The target was a peptidase A2 domain-containing protein from a Dehalococcoidia bacterium.

Target sequence: MGTLTEVIGVVSSDRQRFEPVEALVDTGATYTMLPSSLLRDLGITPIETRTFILADGQSIQRDIGEAVVQIGDRALTTLVVFADDEAMPLLGAFTLEGFSLAPDPVRQQLVSVTALAVGILEVNQDGEVTQSLVDPHQKQSSARRA

Starting minibinder sequence: MRRRRRLSRRFIRKVRRKVFRQLRRLARRIARILRENGFGKGSREFDDEFLIYVDFDGKRFAAHVTVRIDPNGNVKLVVALKLLNRERR

This is the structural model for those sequences.
Amino acid sequence: MGTLTEVIGVVSSDRQRFEPVEALVDTGATYTMLPSSLLRDLGITPIETRTFILADGQSIQRDIGEAVVQIGDRALTTLVVFADDEAMPLLGAFTLEGFSLAPDPVRQQLVSVTALAVGILEVNQDGEVTQSLVDPHQKQSSARRA
Amino acid sequence: MRRRRRLSRRFIRKVRRKVFRQLRRLARRIARILRENGFGKGSREFDDEFLIYVDFDGKRFAAHVTVRIDPNGNVKLVVALKLLNRERR
């Protein structure tokens, strides 16, 4: 599968400017990550510092802010991580979910998605799995086993 | 344009059953691996997210999975099953 990028617009805090950014679509990244210098130039300032724990147990700290991001003809506020200026901008899962988009690796493009089901699987200490499902197109409906 | 993405309830149930059956097996494996690597022992916690793609009857689906293990060893997967539409916007 090839690398998928998407040009997104990042809107300045005063909404007077719009900066196009080519970002790598990366559903393994929870948050969209943008160069710190870009975000600061657009007047976006950190609202908190968050600790991220890596697979090897090490931790890193990164600033997080709020930015309006445009994809296609829609714009939504999303959380963004202040990344190193040398890092490739990333379009992360949180932002994609807000836009109802997902990558299609076969077609090599972002596509709209239709929600079909939400479910929870829980694994107890004995390895037993319990499951519950919710139909996202209905409000509080009766739960059914899969 | 929304006319082209309707699916029957019977078909959606088939996809849900297939996907969640596979995910139950995966959930056991994930829980075992995390516990063997020390997560869920006292202060060690784990969160991660990933997509699983499934092709069924000429359509592509994605299961967006959020995994958590708490310090008590309880493992929880939250799964959102989605149809990948063929048209771009």

All structures and binding effects described here were predicted by computation rather than measured in a laboratory.

## Mutant 1: positions 20, 75 and 85

Following the changes F to L at position 20, V to S at position 75 and N to G at position 85, the binder was predicted to bind far more weakly. Its F20 had rested against target G119, L121, Q131 and L133, V75 had paired backbones with target V123, and N85 had hydrogen-bonded to target S112 and T114. The mutant could not be placed reliably, and no single change could be blamed. The starting sequence remained the working design.

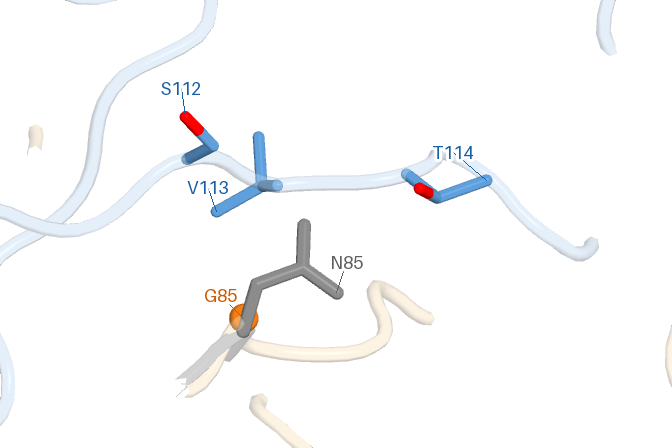
N to G at position 85, with the old residue in gray, the new in orange and target S112, V113 and T114 in blue. Throughout, dashed lines are the polar contacts of just the one model drawn; only those that persist from model to model count as bonds in the text.

## Mutant 2: position 84

Predicted affinity after L to Y at position 84 turned out far lower, and the change was dropped. The leucine had nestled against target D104, V111 and V113. Tyrosine may have been too bulky there, though no dependable model emerged to show it.

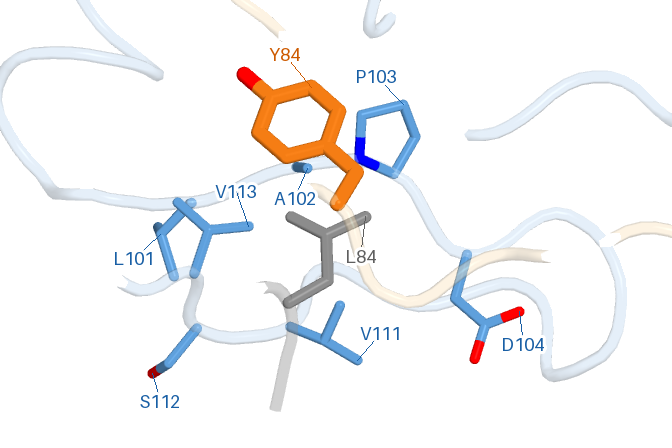
L to Y at position 84, near target D104, V111 and V113.

## Mutant 3: position 82

Against the working design, K to Y at position 82 lost heavily on predicted binding and was discarded. The lysine had formed a salt bridge with target E97 and touched target V113. The mutant's placement was uncertain, but neutral tyrosine could not have kept that charge pairing, a plausible cause.

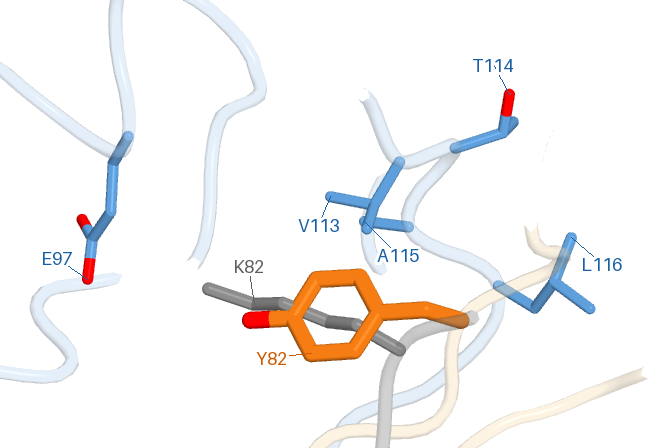
K to Y at position 82, near target E97 and V113.

## Mutant 4: position 35

Incorporating R to F at position 35 boosted predicted affinity, and this mutant became the working design. The arginine had reached from the binder's helix to hydrogen-bond with the backbone of target V123 and N124. Phenylalanine instead lay against target N124 and Q125, suggesting that a flat ring suited this loop better than a flexible, charged chain. Nearby, binder N74 gained contact with target N124, while binder N72 lost its hydrogen bond to target Q125.

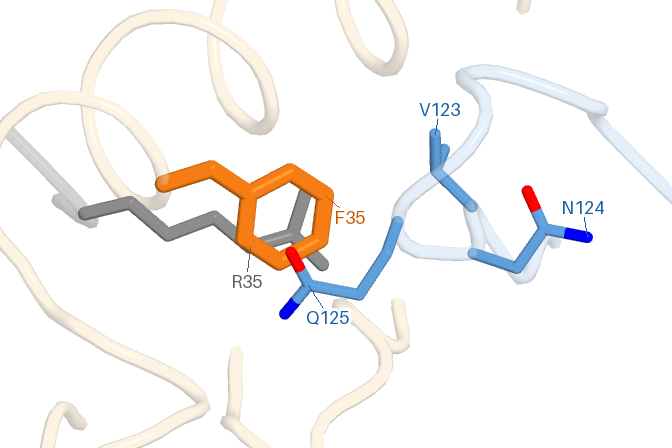
R to F at position 35, near target V123, N124 and Q125.

## Mutant 5: position 24

Following R to Y at position 24, the binder was predicted to bind about as strongly as before, so arginine stayed. Both side chains leaned from the helix onto target V129, and the ring apparently added little.

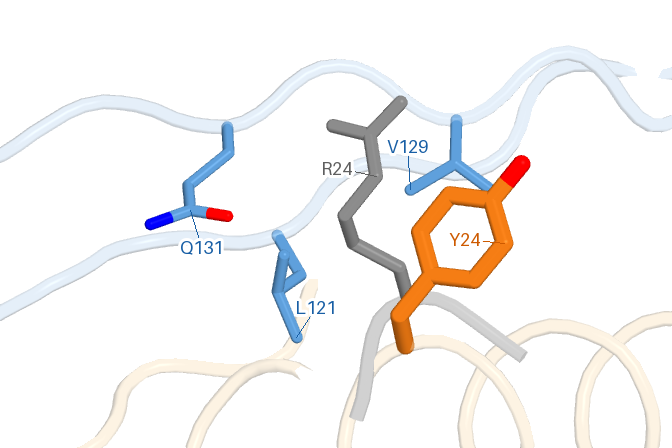
R to Y at position 24, near target L121, V129 and Q131.

## Mutant 6: positions 68, 79 and 84

Computed affinity after R to F at position 68, V to I at position 79 and L to I at position 84 turned out far lower, and none was kept. Position 68 had no lasting target contact either way, while I79 kept its backbone bond to target G119 and added packing against target L121. Binder I84 held target V111 but lost target D104, which also lost its salt bridge to binder R60. Isoleucine's branching near the backbone may have disturbed this patch, though its effect was not isolated.

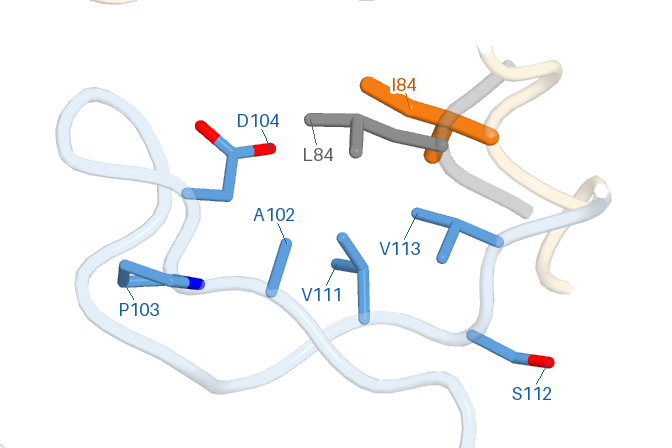
L to I at position 84, near target D104, V111 and V113.

## Mutant 7: position 16

Against the working design, R to Y at position 16 lost on predicted binding and was set aside. Tyrosine kept this helix position's contacts with target A117 and L133 and added a hydrogen bond to the A117 backbone. However, binder L81 lost its own backbone bond to that residue, so the new bond may have come at the expense of strand pairing.

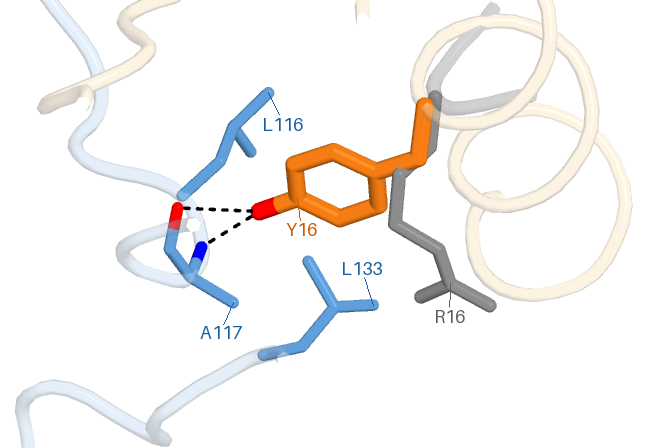
R to Y at position 16, near target L116, A117 and L133.

## Mutant 8: position 16

Incorporating R to Q at position 16 left predicted affinity essentially unaltered, and the working design stood. Glutamine touched target A117 but no longer target L133, suggesting that arginine's length and charge were dispensable.

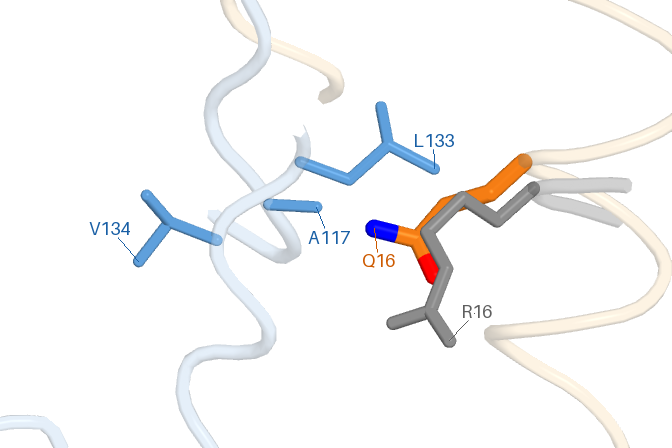
R to Q at position 16, near target A117, L133 and V134.

## Mutant 9: position 41

Following K to E at position 41, modelled binding was about as strong as before, so lysine remained. This loop residue had made no stable target contact, and glutamate only grazed target Q125, probably leaving the reversed charge little to act on.

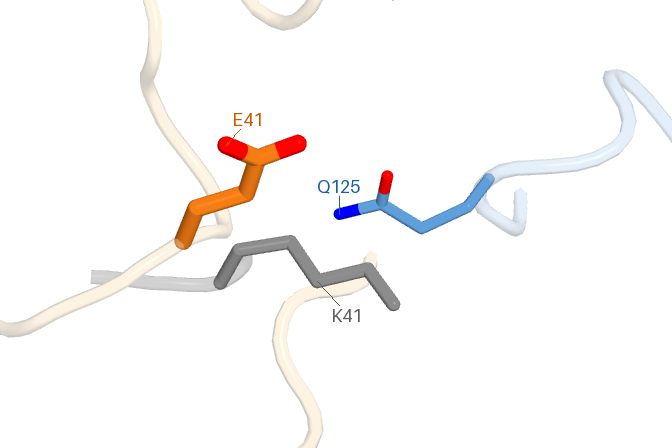
K to E at position 41, near target Q125.

## Mutant 10: positions 31, 51 and 75

Predicted affinity after A to S at position 31, L to P at position 51 and V to L at position 75 turned out far lower, and all were dropped. Binder S31 kept contact with target V123 and L75 added packing there, but P51 scarcely reached target T27, where leucine had rested. Binder F35 also lost its target contacts, and Y53 its hydrogen bond to target P103. Proline, which lacks a backbone NH, may have distorted the binder's first strand.

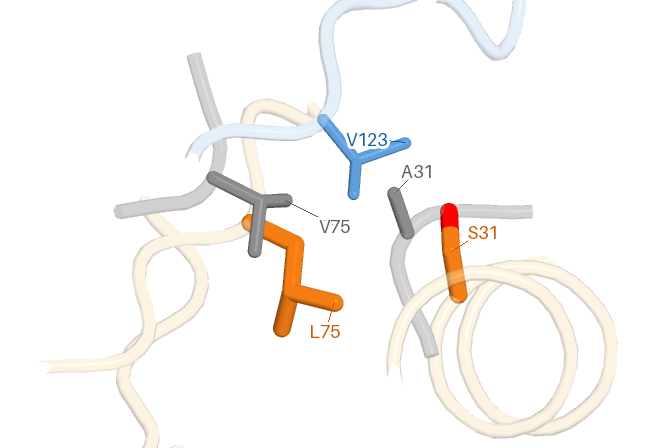
V to L at position 75 and A to S at position 31, near target V123.

## Mutant 11: positions 61, 78 and 80

Against the working design, F to V at position 61, V to Y at position 78 and A to M at position 80 together lost on predicted binding and were discarded. Among these strand residues, V61 still met target L116, Y78 settled against target I120, and M80 only brushed the target. Binder F20 lost contact with target G119, but the contacts did not clearly explain the decline.

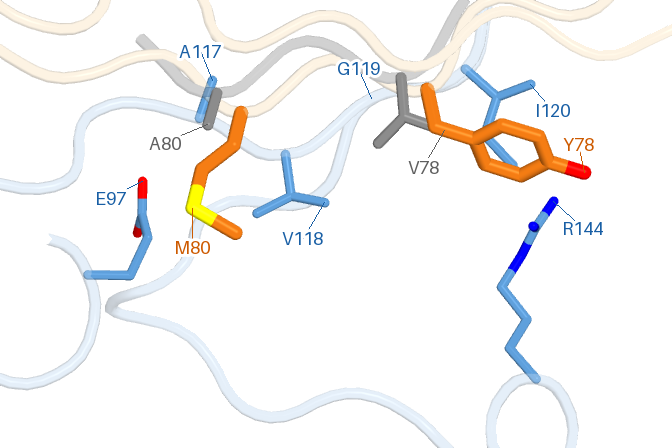
V to Y at position 78 and A to M at position 80, near target E97, A117, V118 and I120.

## Mutant 12: position 49

Incorporating E to K at position 49 did not appreciably alter predicted affinity, so glutamate stayed. It had skimmed target T27, T30 and A93 from the first strand, whereas lysine lay against target G28 and hydrogen-bonded to target T30. The cost of immobilizing a flexible side chain may have offset those gains.

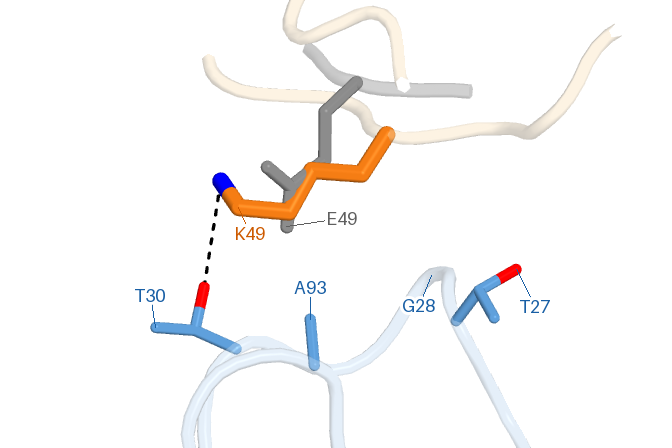
E to K at position 49, near target T27, G28, T30 and A93.

## Mutant 13: position 64

Following H to F at position 64, the binder was predicted to bind more strongly, and the change joined the working design. Histidine, on the second strand, had hardly reached target E97. Phenylalanine pressed against target L96 and E97, probably burying more nonpolar surface. Elsewhere, binder F39 gained contact with target I53, and binder R28 and D48 gained hydrogen bonds to target G127 and T30, respectively.

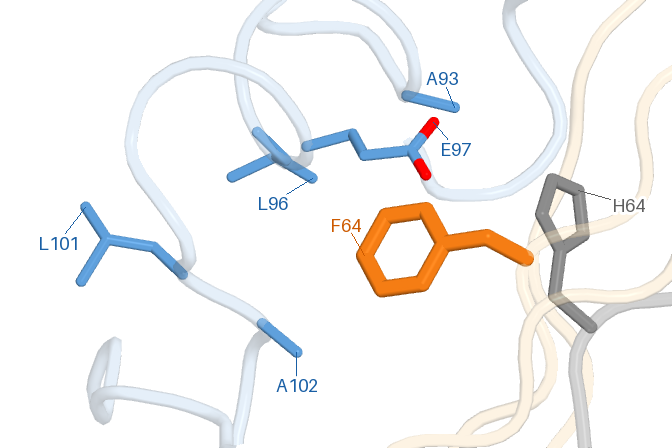
H to F at position 64, near target A93, L96 and E97.

## Mutant 14: position 81

Computed affinity after L to E at position 81 turned out far lower, so leucine stayed. It had paired backbones with target L116 and A117 and packed against the latter. No reliable arrangement was found for the mutant, but burying a charge beside these nonpolar residues was probably costly.

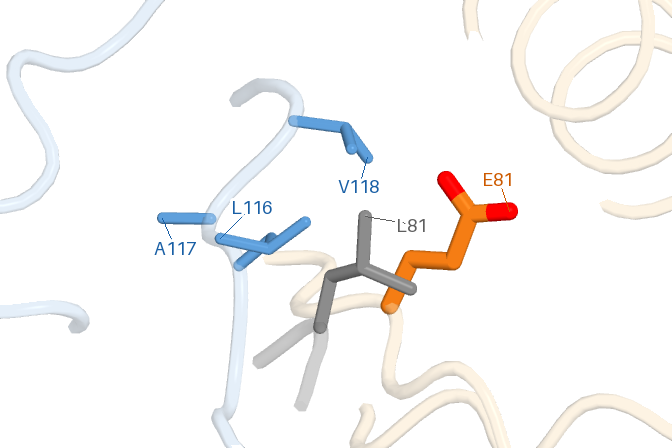
L to E at position 81, near target L116, A117 and V118.

## Mutant 15: positions 37, 51 and 83

Against the working design, N to Q at position 37, L to A at position 51 and L to S at position 83 lost heavily on predicted binding and were dropped. Binder Q37 gave up a faint contact with target G57, while S83 kept its contacts with target T114 and L116. Binder A51 lost the backbone pairing with target T27 and the packing against target T27 and A93, making it a plausible but unproven cause.

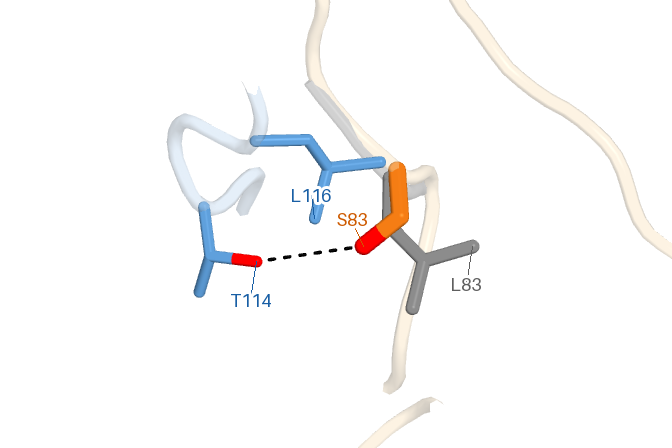
L to S at position 83, near target T114 and L116.

## Mutant 16: positions 16, 47 and 48

Incorporating R to Q at position 16, D to E at position 47 and D to S at position 48 boosted predicted affinity, and all entered the working design. Binder Q16 touched target A117 as well as L133, E47 preserved the salt bridge to target R50, and S48 gave up a hydrogen bond to target T30. Binder N37 gained a hydrogen bond to the backbone of target G57. Glutamine alone had tied in an earlier background, so the gain may have depended on the other changes or the combination.

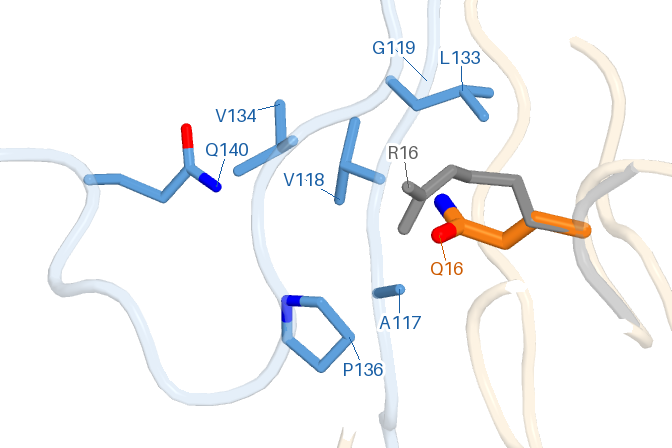
R to Q at position 16, near target A117, L133 and P136.

## Mutant 17: positions 37, 53 and 60

Following N to T at position 37, Y to S at position 53 and R to Y at position 60, predicted binding was far weaker, and none was kept. Binder N37 had hydrogen-bonded to target G57, Y53 had covered target P103 and P105, and R60 had formed a salt bridge with target D104. Without a trustworthy model of the mutant, any of these could have mattered.

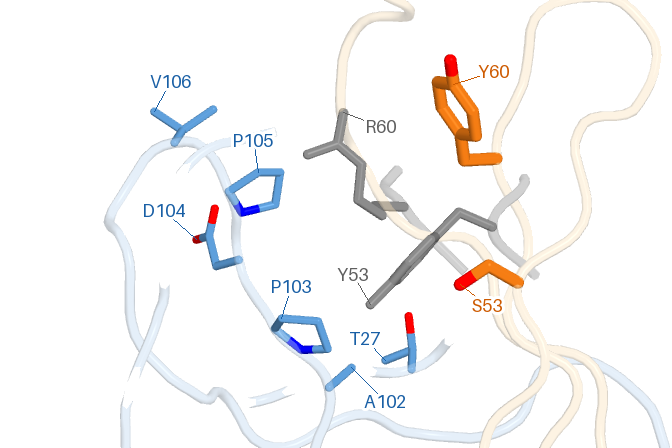
Y to S at position 53 and R to Y at position 60, near target P103, D104 and P105.

## Mutant 18: position 53

Predicted affinity after Y to F at position 53 turned out about unchanged, and tyrosine stayed. Phenylalanine lost the hydrogen bond to the backbone of target P103 but still lay against that proline, trading target P105 for T27. The ring therefore seemed to matter more than the hydroxyl.

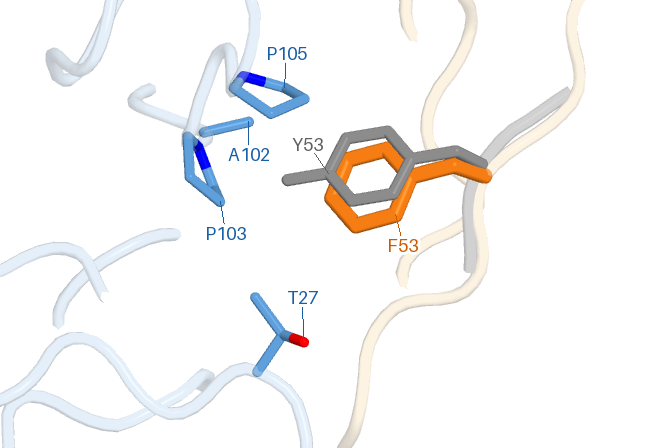
Y to F at position 53, near target T27, P103 and P105.

## What the predictions favored

The best design was mutant 16, predicted to bind far better than the start. It carried R to Q at position 16, R to F at position 35, D to E at position 47, D to S at position 48 and H to F at position 64.

Final sequence: MRRRRRLSRRFIRKVQRKVFRQLRRLARRIARILFENGFGKGSREFESEFLIYVDFDGKRFAAFVTVRIDPNGNVKLVVALKLLNRERR

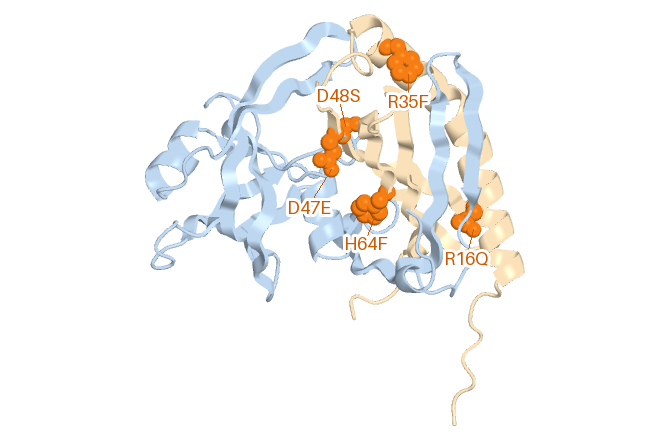
The final complex, with the target pale blue, the binder pale orange and side chains that differ from the start as orange spheres.

The predictions favored a binder whose residues 75 to 85 paired backbones with the target strand running from S112 to V123, while binder F20 covered target L121 and L133 from the helix. Along that pairing, they preferred leucine at binder positions 81 and 84 and lysine at 82, opposite target E97. The clearest gains came from phenylalanine at binder position 35, against target N124 and Q125, and at 64, against target L96 and E97. Combined changes suggested, less firmly, keeping the binder's L51, an aromatic ring at 53, R60 opposite target D104, and Q16, E47 and S48 as a set.

Binder positions 24, 41 and 49 tolerated the changes tried without benefit. The predictions disfavored glutamate at 81, tyrosine at 16, 82 or 84, and combinations containing proline or alanine at 51. Overall, they favored added aromatic packing where it left the strand pairing and salt bridges intact.